The starting design is a 118-residue nanobody (VHH) modelled against a four-helix bundle protein from Flavobacteriales.

Target sequence: MIFSKSNKYQNNPILKETFEFALEIVNYSELLEEKRKFVFAKQIIRSGTSIGANVKEAQNAESKADFIHKMKTALKEADETEYWLFLCENVESYPNPNKLINKLNTIIKILNKIISSSKKAIR

Starting design: QVQLVESGGGLVQAGGSLRLSCAASGFTSSWSETAWFRRAPGKEREFVAAILDYAGATFYTDSVKGRFTISRDHAKNTVSLQMNSLRPEDTAVYYCATRDILTGEEYWGQGTRVTVSA

Computed backbone of the complex, before any changes:
Amino acid sequence: MIFSKSNKYQNNPILKETFEFALEIVNYSELLEEKRKFVFAKQIIRSGTSIGANVKEAQNAESKADFIHKMKTALKEADETEYWLFLCENVESYPNPNKLINKLNTIIKILNKIISSSKKAIR
Amino acid sequence: QVQLVESGGGLVQAGGSLRLSCAASGFTSSWSETAWFRRAPGKEREFVAAILDYAGATFYTDSVKGRFTISRDHAKNTVSLQMNSLRPEDTAVYYCATRDILTGEEYWGQGTRVTVSA
């Protein structure tokens, strides 16, 4: 059982998506370590798991502005992770990260949508 | 297609409480947000409270903070607005609305009337 069945995760799509991505990042980081790519493995696990961590923290936001700030921090970590994965994609000896890049692109789109929607609110 | 039905409005004395419900029929995605708006006589519709299903966060307009609580019952597919310490200024028709942030689809209820007497 990889993912909690609690209503908390089942009813919070961005938390679910970023948690699942973090698990795949852990696996990719281990693959990088097997290939002796230790510096990239360390950078990618830190930034890649920070996305979901910031989304989780946003659940406890004290205001709409605080919530938007936390989500922007998650987006910043997602952008950094994307850069590292693009580097991995473009160096021949690195394991292919395309599945991760595709999932990350979806997360980035969702984060941008959440941020813009939170600024506008239903009027 | 989603249809929203508000209920729980009525007449109440100042200081009293009411609980409004917004029941959705049809499919609502977990990428939805639901908000309550109100329109007082002679005034424009104003935001009251929102719950962001996809993020688990709630927000309130300043005049209702600490008095109103928005919550979601996933099993019943309803969003509720618990209104405590009601004031005559809270008198309005209350509307619920939902928006799917991925598709942009937006739906509104027909409203429920709340009257708070002095």

Numbering is sequential along each chain and follows no antibody scheme. The binder's CDR1 rests against target Pro13, Ile14 and Ile110, CDR2 gathers around target Phe67, and CDR3 meets target Ile114 and Ser117. Near the target's C terminus, Ile122 lies among binder Glu33, Phe37, Arg99, Glu106 and Trp108. All structures and binding outcomes are computed predictions, with no experimental support. Each candidate is built from the current lead, initially the starting design.

## Candidate 1: F59D

F59D replaces a CDR2 phenylalanine that lies against target Ser63, Lys64 and Phe67. Against the current lead, predicted binding is weaker, and the substitution is dropped. The variant cannot be placed reliably on the target. A small, charged aspartate probably fails to replace the ring's packing surface.

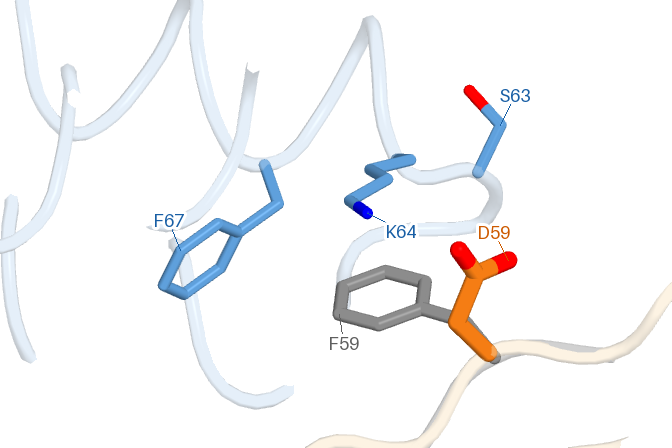
F59D overlaid on the earlier pose, with the old side chain gray, the new one orange, and target Ser63, Lys64 and Phe67 blue. These views use one predicted model apiece and draw its polar contacts as dashes; the discussion ignores those that don't recur across predictions.

## Candidate 2: E33Y

E33Y changes a CDR1 glutamate that touches target Ile122. Predicted affinity is sharply down, so glutamate stays. No dependable binding orientation emerges, and the cause may be the ring's bulk, the lost charge, or both.

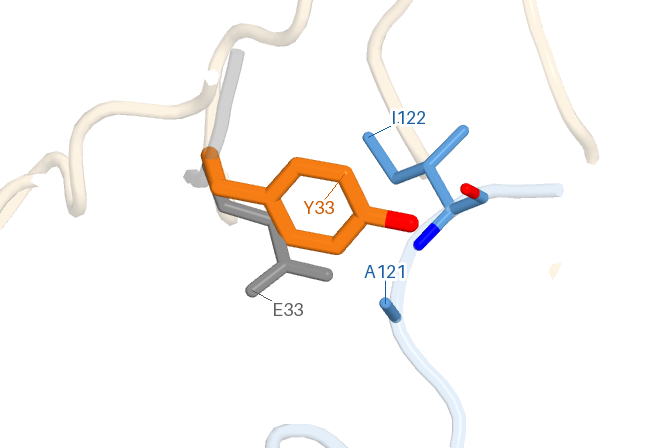
E33Y overlaid on the earlier pose, beside target Ala121 and Ile122.

## Candidate 3: A55W

Binder Ala55, in CDR2, contacts target Phe67 and hydrogen-bonds through its backbone to target Asn12 and Gln59. A55W, when placed in the current lead, shifts predicted binding unfavorably and is discarded. The modelled placement is uncertain, but a rigid indole may be too large for this site.

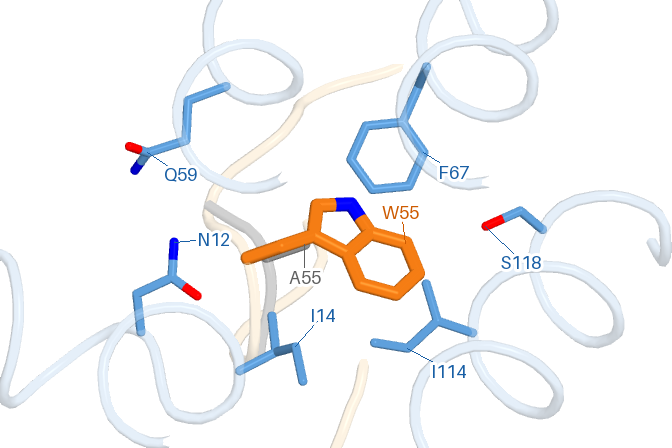
A55W among target Asn12, Ile14, Gln59 and Phe67.

## Candidate 4: A55Y

A55Y puts tyrosine in place of the same alanine, next to target Asn12, Gln59 and Phe67. The variant's predicted affinity is far lower than that of the current lead, which is retained. Its contacts cannot be assigned with confidence. Both results at this position suggest a poor fit for large aromatic rings.

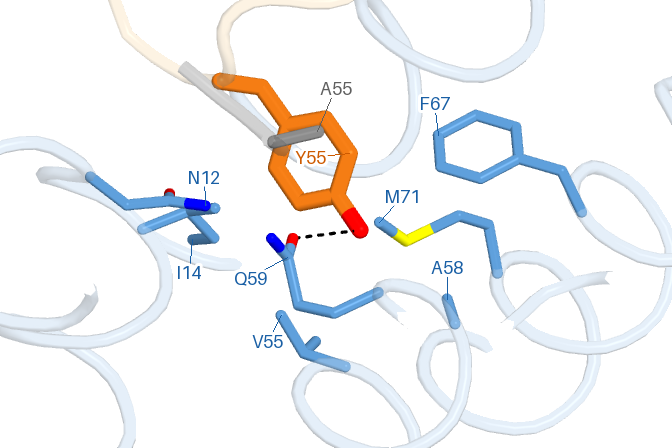
A55Y among target Ile14, Val55, Ala58, Gln59 and Phe67.

## Candidate 5: W31Y and R99K

W31Y alters the CDR1 tryptophan resting on target Pro13, Ile14 and Ile110. R99K alters the CDR3 arginine that hydrogen-bonds to target Ser117 and touches Ile122. In this variant, the binder's modelled hold is stronger, and both substitutions are carried forward.

Binder Tyr31 keeps the old packing and adds a hydrogen bond to the target Ile14 backbone. Binder Lys99 still touches target Ile122 but now bonds to the backbone of Lys120. Elsewhere, binder Glu33 gains a salt bridge to target Lys64, binder Leu102 reaches target Lys113, and binder Ser30 leaves target Pro13. The new polar contacts plausibly help, although neither substitution can be credited alone.

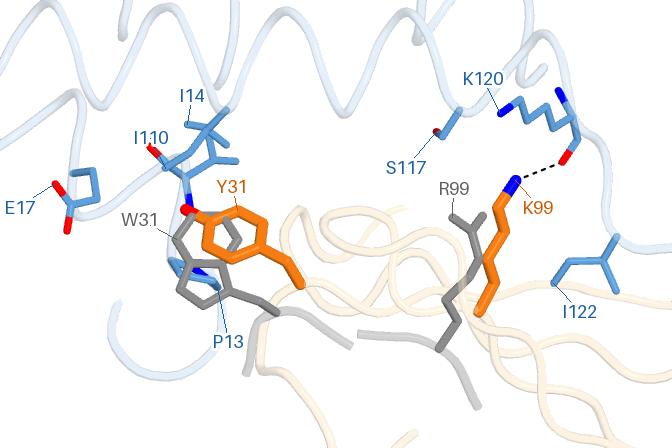
W31Y and R99K with target Pro13, Ile14, Ile110, Ser117, Lys120 and Ile122.

## Candidate 6: E33D

E33D shortens the CDR1 glutamate now paired with target Lys64. Relative to the current lead, predicted binding is far weaker, and the substitution is rejected. No reliable complex is obtained. Because aspartate keeps the charge, the position probably depends on glutamate's reach and shape, which tyrosine also fails to reproduce.

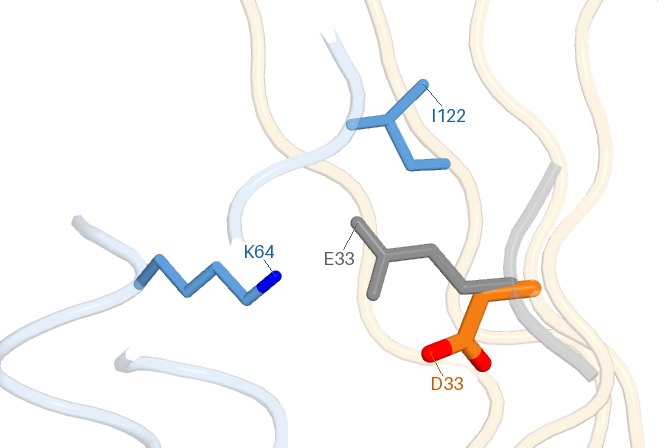
E33D overlaid on the earlier pose, beside target Lys64 and Ile122.

## Candidate 7: G104D

G104D adds an acidic side chain to a CDR3 glycine that has no consistent target contact. Predicted affinity is up, and this candidate becomes the current lead.

Binder Asp104 hydrogen-bonds to target Ser117 and forms a salt bridge with target Lys120. Binder Lys99 gains bonds to the side chain and backbone of target Ser117, and binder Glu106 contacts target Ile122. The carboxylate likely helps by complementing this lysine-rich stretch of the target.

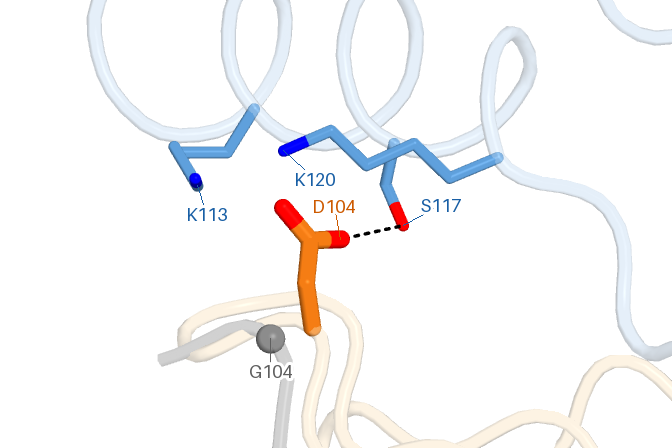
G104D with target Lys113, Ser117 and Lys120.

## Candidate 8: A55I

In the current lead, binder Ala55 touches target Phe67, and its backbone bonds to target Gln59. Introducing A55I shifts predicted binding favorably, and the substitution is kept.

Isoleucine preserves the backbone bond and packs against target Ile14, Val55, Ala58, Gln59 and Phe67. Binder Ala57 also comes to rest on target Gln59. A compact, branched side chain appears to fill a largely nonpolar hollow that alanine leaves partly empty and that accommodates large rings poorly.

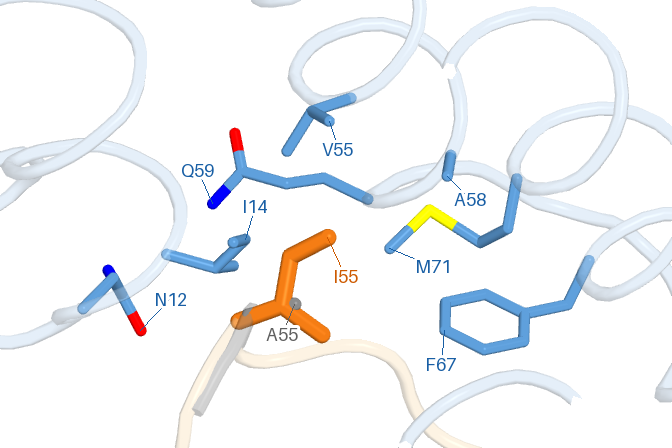
A55I among target Ile14, Val55, Ala58, Gln59 and Phe67.

## Candidate 9: Y54H

Y54H replaces the CDR2 tyrosine that spans target Pro13, Phe67 and Ile114. Compared with the current lead, the variant has lower computed affinity, so tyrosine remains.

Histidine retains target Pro13 and Ile114 and makes a backbone-to-backbone hydrogen bond with target Ile14, but no longer reaches Phe67. Binder Tyr31 picks up target Ile114 while losing its own bond to the Ile14 backbone. The smaller, more polar ring probably sacrifices packing that these rearrangements do not repay.

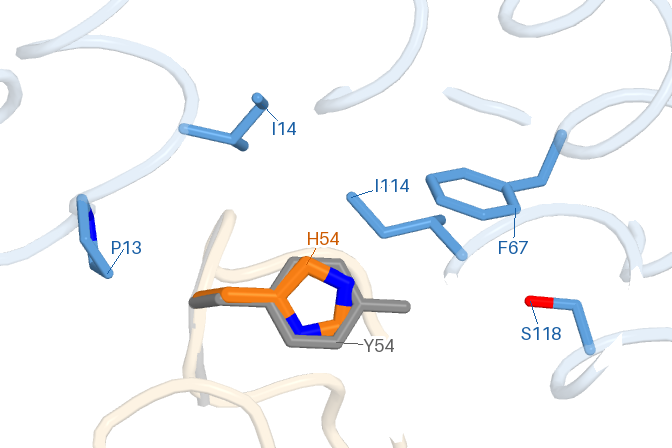
Y54H with target Pro13, Ile14, Phe67 and Ile114.

## Candidate 10: Y31L

Y31L removes the CDR1 tyrosine that covers target Pro13, Ile14 and Ile110 and bonds to the Ile14 backbone. In this variant, the binder's predicted hold is weaker, and the current lead stands.

Leucine only grazes target Pro13 and Ile110, and binder Ile55 loses target Ala58. Since tryptophan and tyrosine both cover this patch, it seems to need the reach of an aromatic side chain.

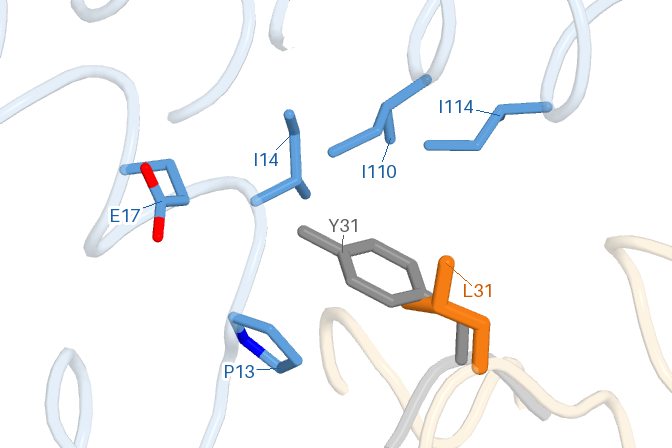
Y31L with target Pro13, Ile14, Ile110 and Ile114.

## Candidate 11: I101V and E105L

Both substitutions lie in CDR3. I101V trims an isoleucine touching target Ile114 and Ser117, while E105L replaces a glutamate with no persistent target contact. Against the current lead, predicted binding is stronger, and both are adopted.

Binder Val101 keeps the same partners, and Leu105 likewise makes no lasting contact. Binder Tyr31 gains target Ile114, whereas binder Ala57 loses target Phe67. These small shifts do not explain the gain, and the two substitutions' effects cannot be separated.

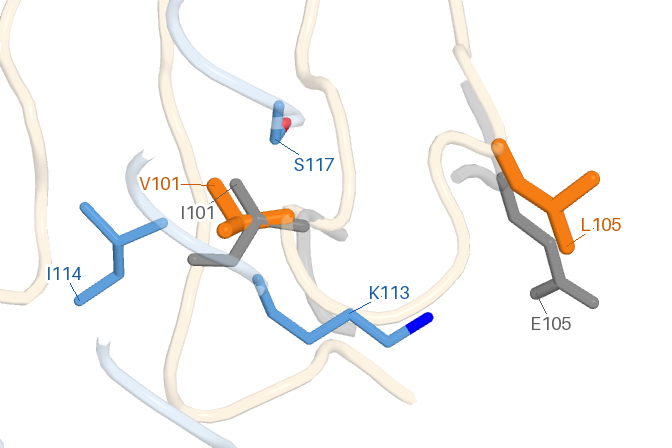
I101V and E105L with target Lys113, Ile114 and Ser117.

## Candidate 12: Y54W and A97L

Y54W enlarges the CDR2 ring lying on target Pro13, Phe67 and Ile114, and A97L enlarges a CDR3 alanine that just brushes target Ile122. Predicted affinity is steeply down, and neither substitution is kept. The binder's position is too uncertain to assign contacts. Crowding at either site, or at both, is a plausible cause.

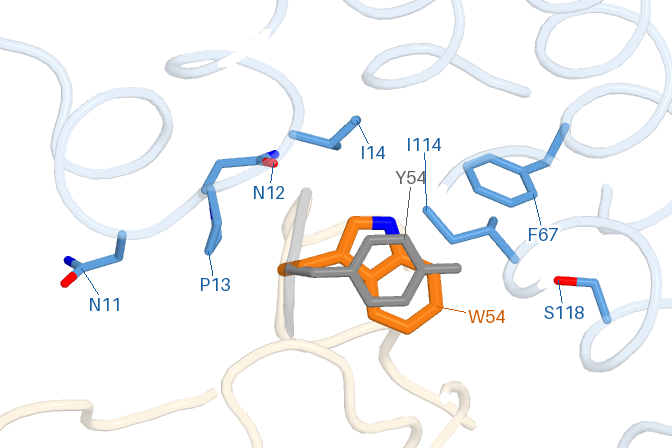
Y54W among target Pro13, Ile14, Phe67 and Ile114.

## Candidate 13: I55L and F59V

In CDR2, I55L reshapes the side chain seated among target Ile14, Val55, Ala58, Gln59 and Phe67, while F59V removes the ring against target Ser63, Lys64 and Phe67. Placed in the current lead, the pair shifts predicted binding very unfavorably and is discarded.

No trustworthy binding mode results. Loss of the ring would be consistent with F59D, but leucine's different branching may also matter.

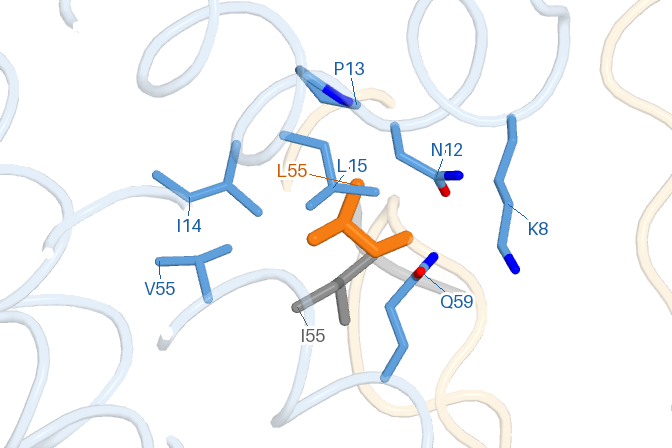
I55L overlaid on the earlier pose, near target Asn12, Ile14, Val55 and Gln59.

## Candidate 14: D53T and E106R

D53T changes a CDR2 aspartate in marginal contact with target Asn11 and Asn12. E106R reverses the charge of a CDR3 glutamate that touches target Ile122 and bonds to the Arg123 backbone. The variant's expected affinity is about the same as that of the current lead, which stays in place.

Binder Thr53 only skims target Asn11, Asn12 and Pro13, and binder Arg106 trades the old contacts for a bond to the target Ala121 backbone. Both sites may be tolerant, or their effects may cancel.

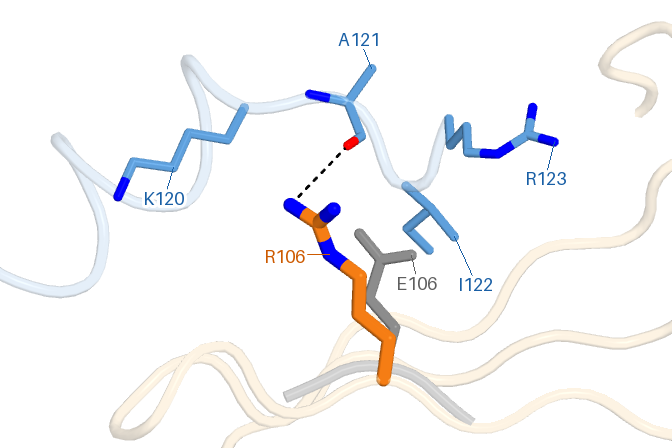
E106R with target Lys120, Ala121, Ile122 and Arg123.

## Candidate 15: L52I

L52I moves the branch point of a CDR2 leucine resting on target Phe67. In this variant, the binder's modelled hold is weaker, so leucine is retained.

Isoleucine touches target Lys64 as well as Phe67. The binder gains a bond from its Ile55 backbone to target Asn12, packing from Phe59 to target Glu62, and a salt bridge from Asp104 to target Lys113. However, binder Ile55 loses target Ile14 and Ala58, and binder Gly56 loses its backbone bond to target Asn12. Poorer seating of CDR2 probably outweighs the added contacts.

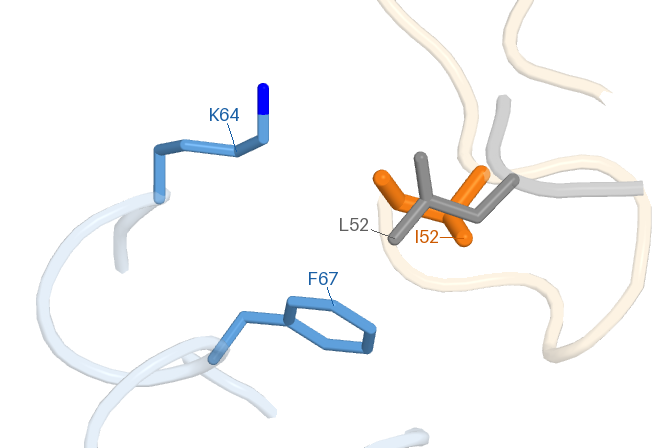
L52I with target Lys64 and Phe67.

## Final design and target preferences

Candidate 11 is the best design overall. It carries W31Y, A55I, R99K, I101V, G104D and E105L, has a confidently modelled interface, and is predicted to bind far better than the starting design.

Final design: QVQLVESGGGLVQAGGSLRLSCAASGFTSSYSETAWFRRAPGKEREFVAAILDYIGATFYTDSVKGRFTISRDHAKNTVSLQMNSLRPEDTAVYYCATKDVLTDLEYWGQGTRVTVSA

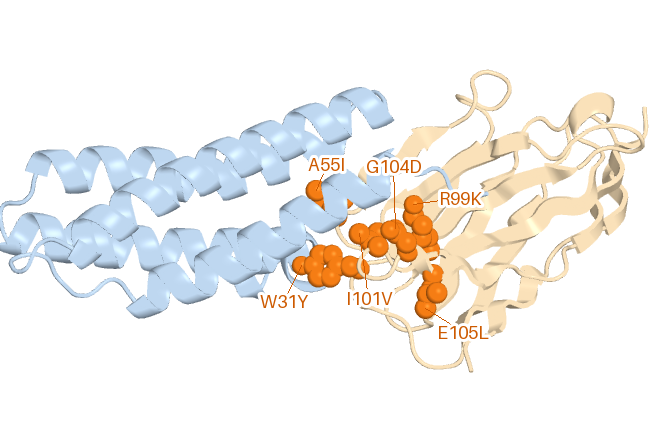
The final complex, with the target pale blue, the binder pale orange, and side chains that differ from the start as orange spheres.

The predictions favor closely fitted packing over target Pro13, Ile14, Phe67 and Ile114. On the binder, this means tyrosines at 31 and 54, leucine at 52, a compact isoleucine at 55 and the phenylalanine ring at 59.

Around that patch, they favor acidic side chains that reach target lysines, with binder Glu33 meeting Lys64 and binder Asp104 meeting Lys120. Binder Lys99 supplies hydrogen bonds to target Ser117 and the Lys120 backbone, binder Val101 covers target Ile114 and Ser117, and framework Phe37 and Trp108 rest against target Ile122.

The predictions disfavor large aromatics at binder position 55, aspartate or tyrosine at 33, aspartate at 59, leucine at 31, histidine at 54 and isoleucine at 52. Side-chain length and branching appear to matter even when charge or hydrophobicity is conserved.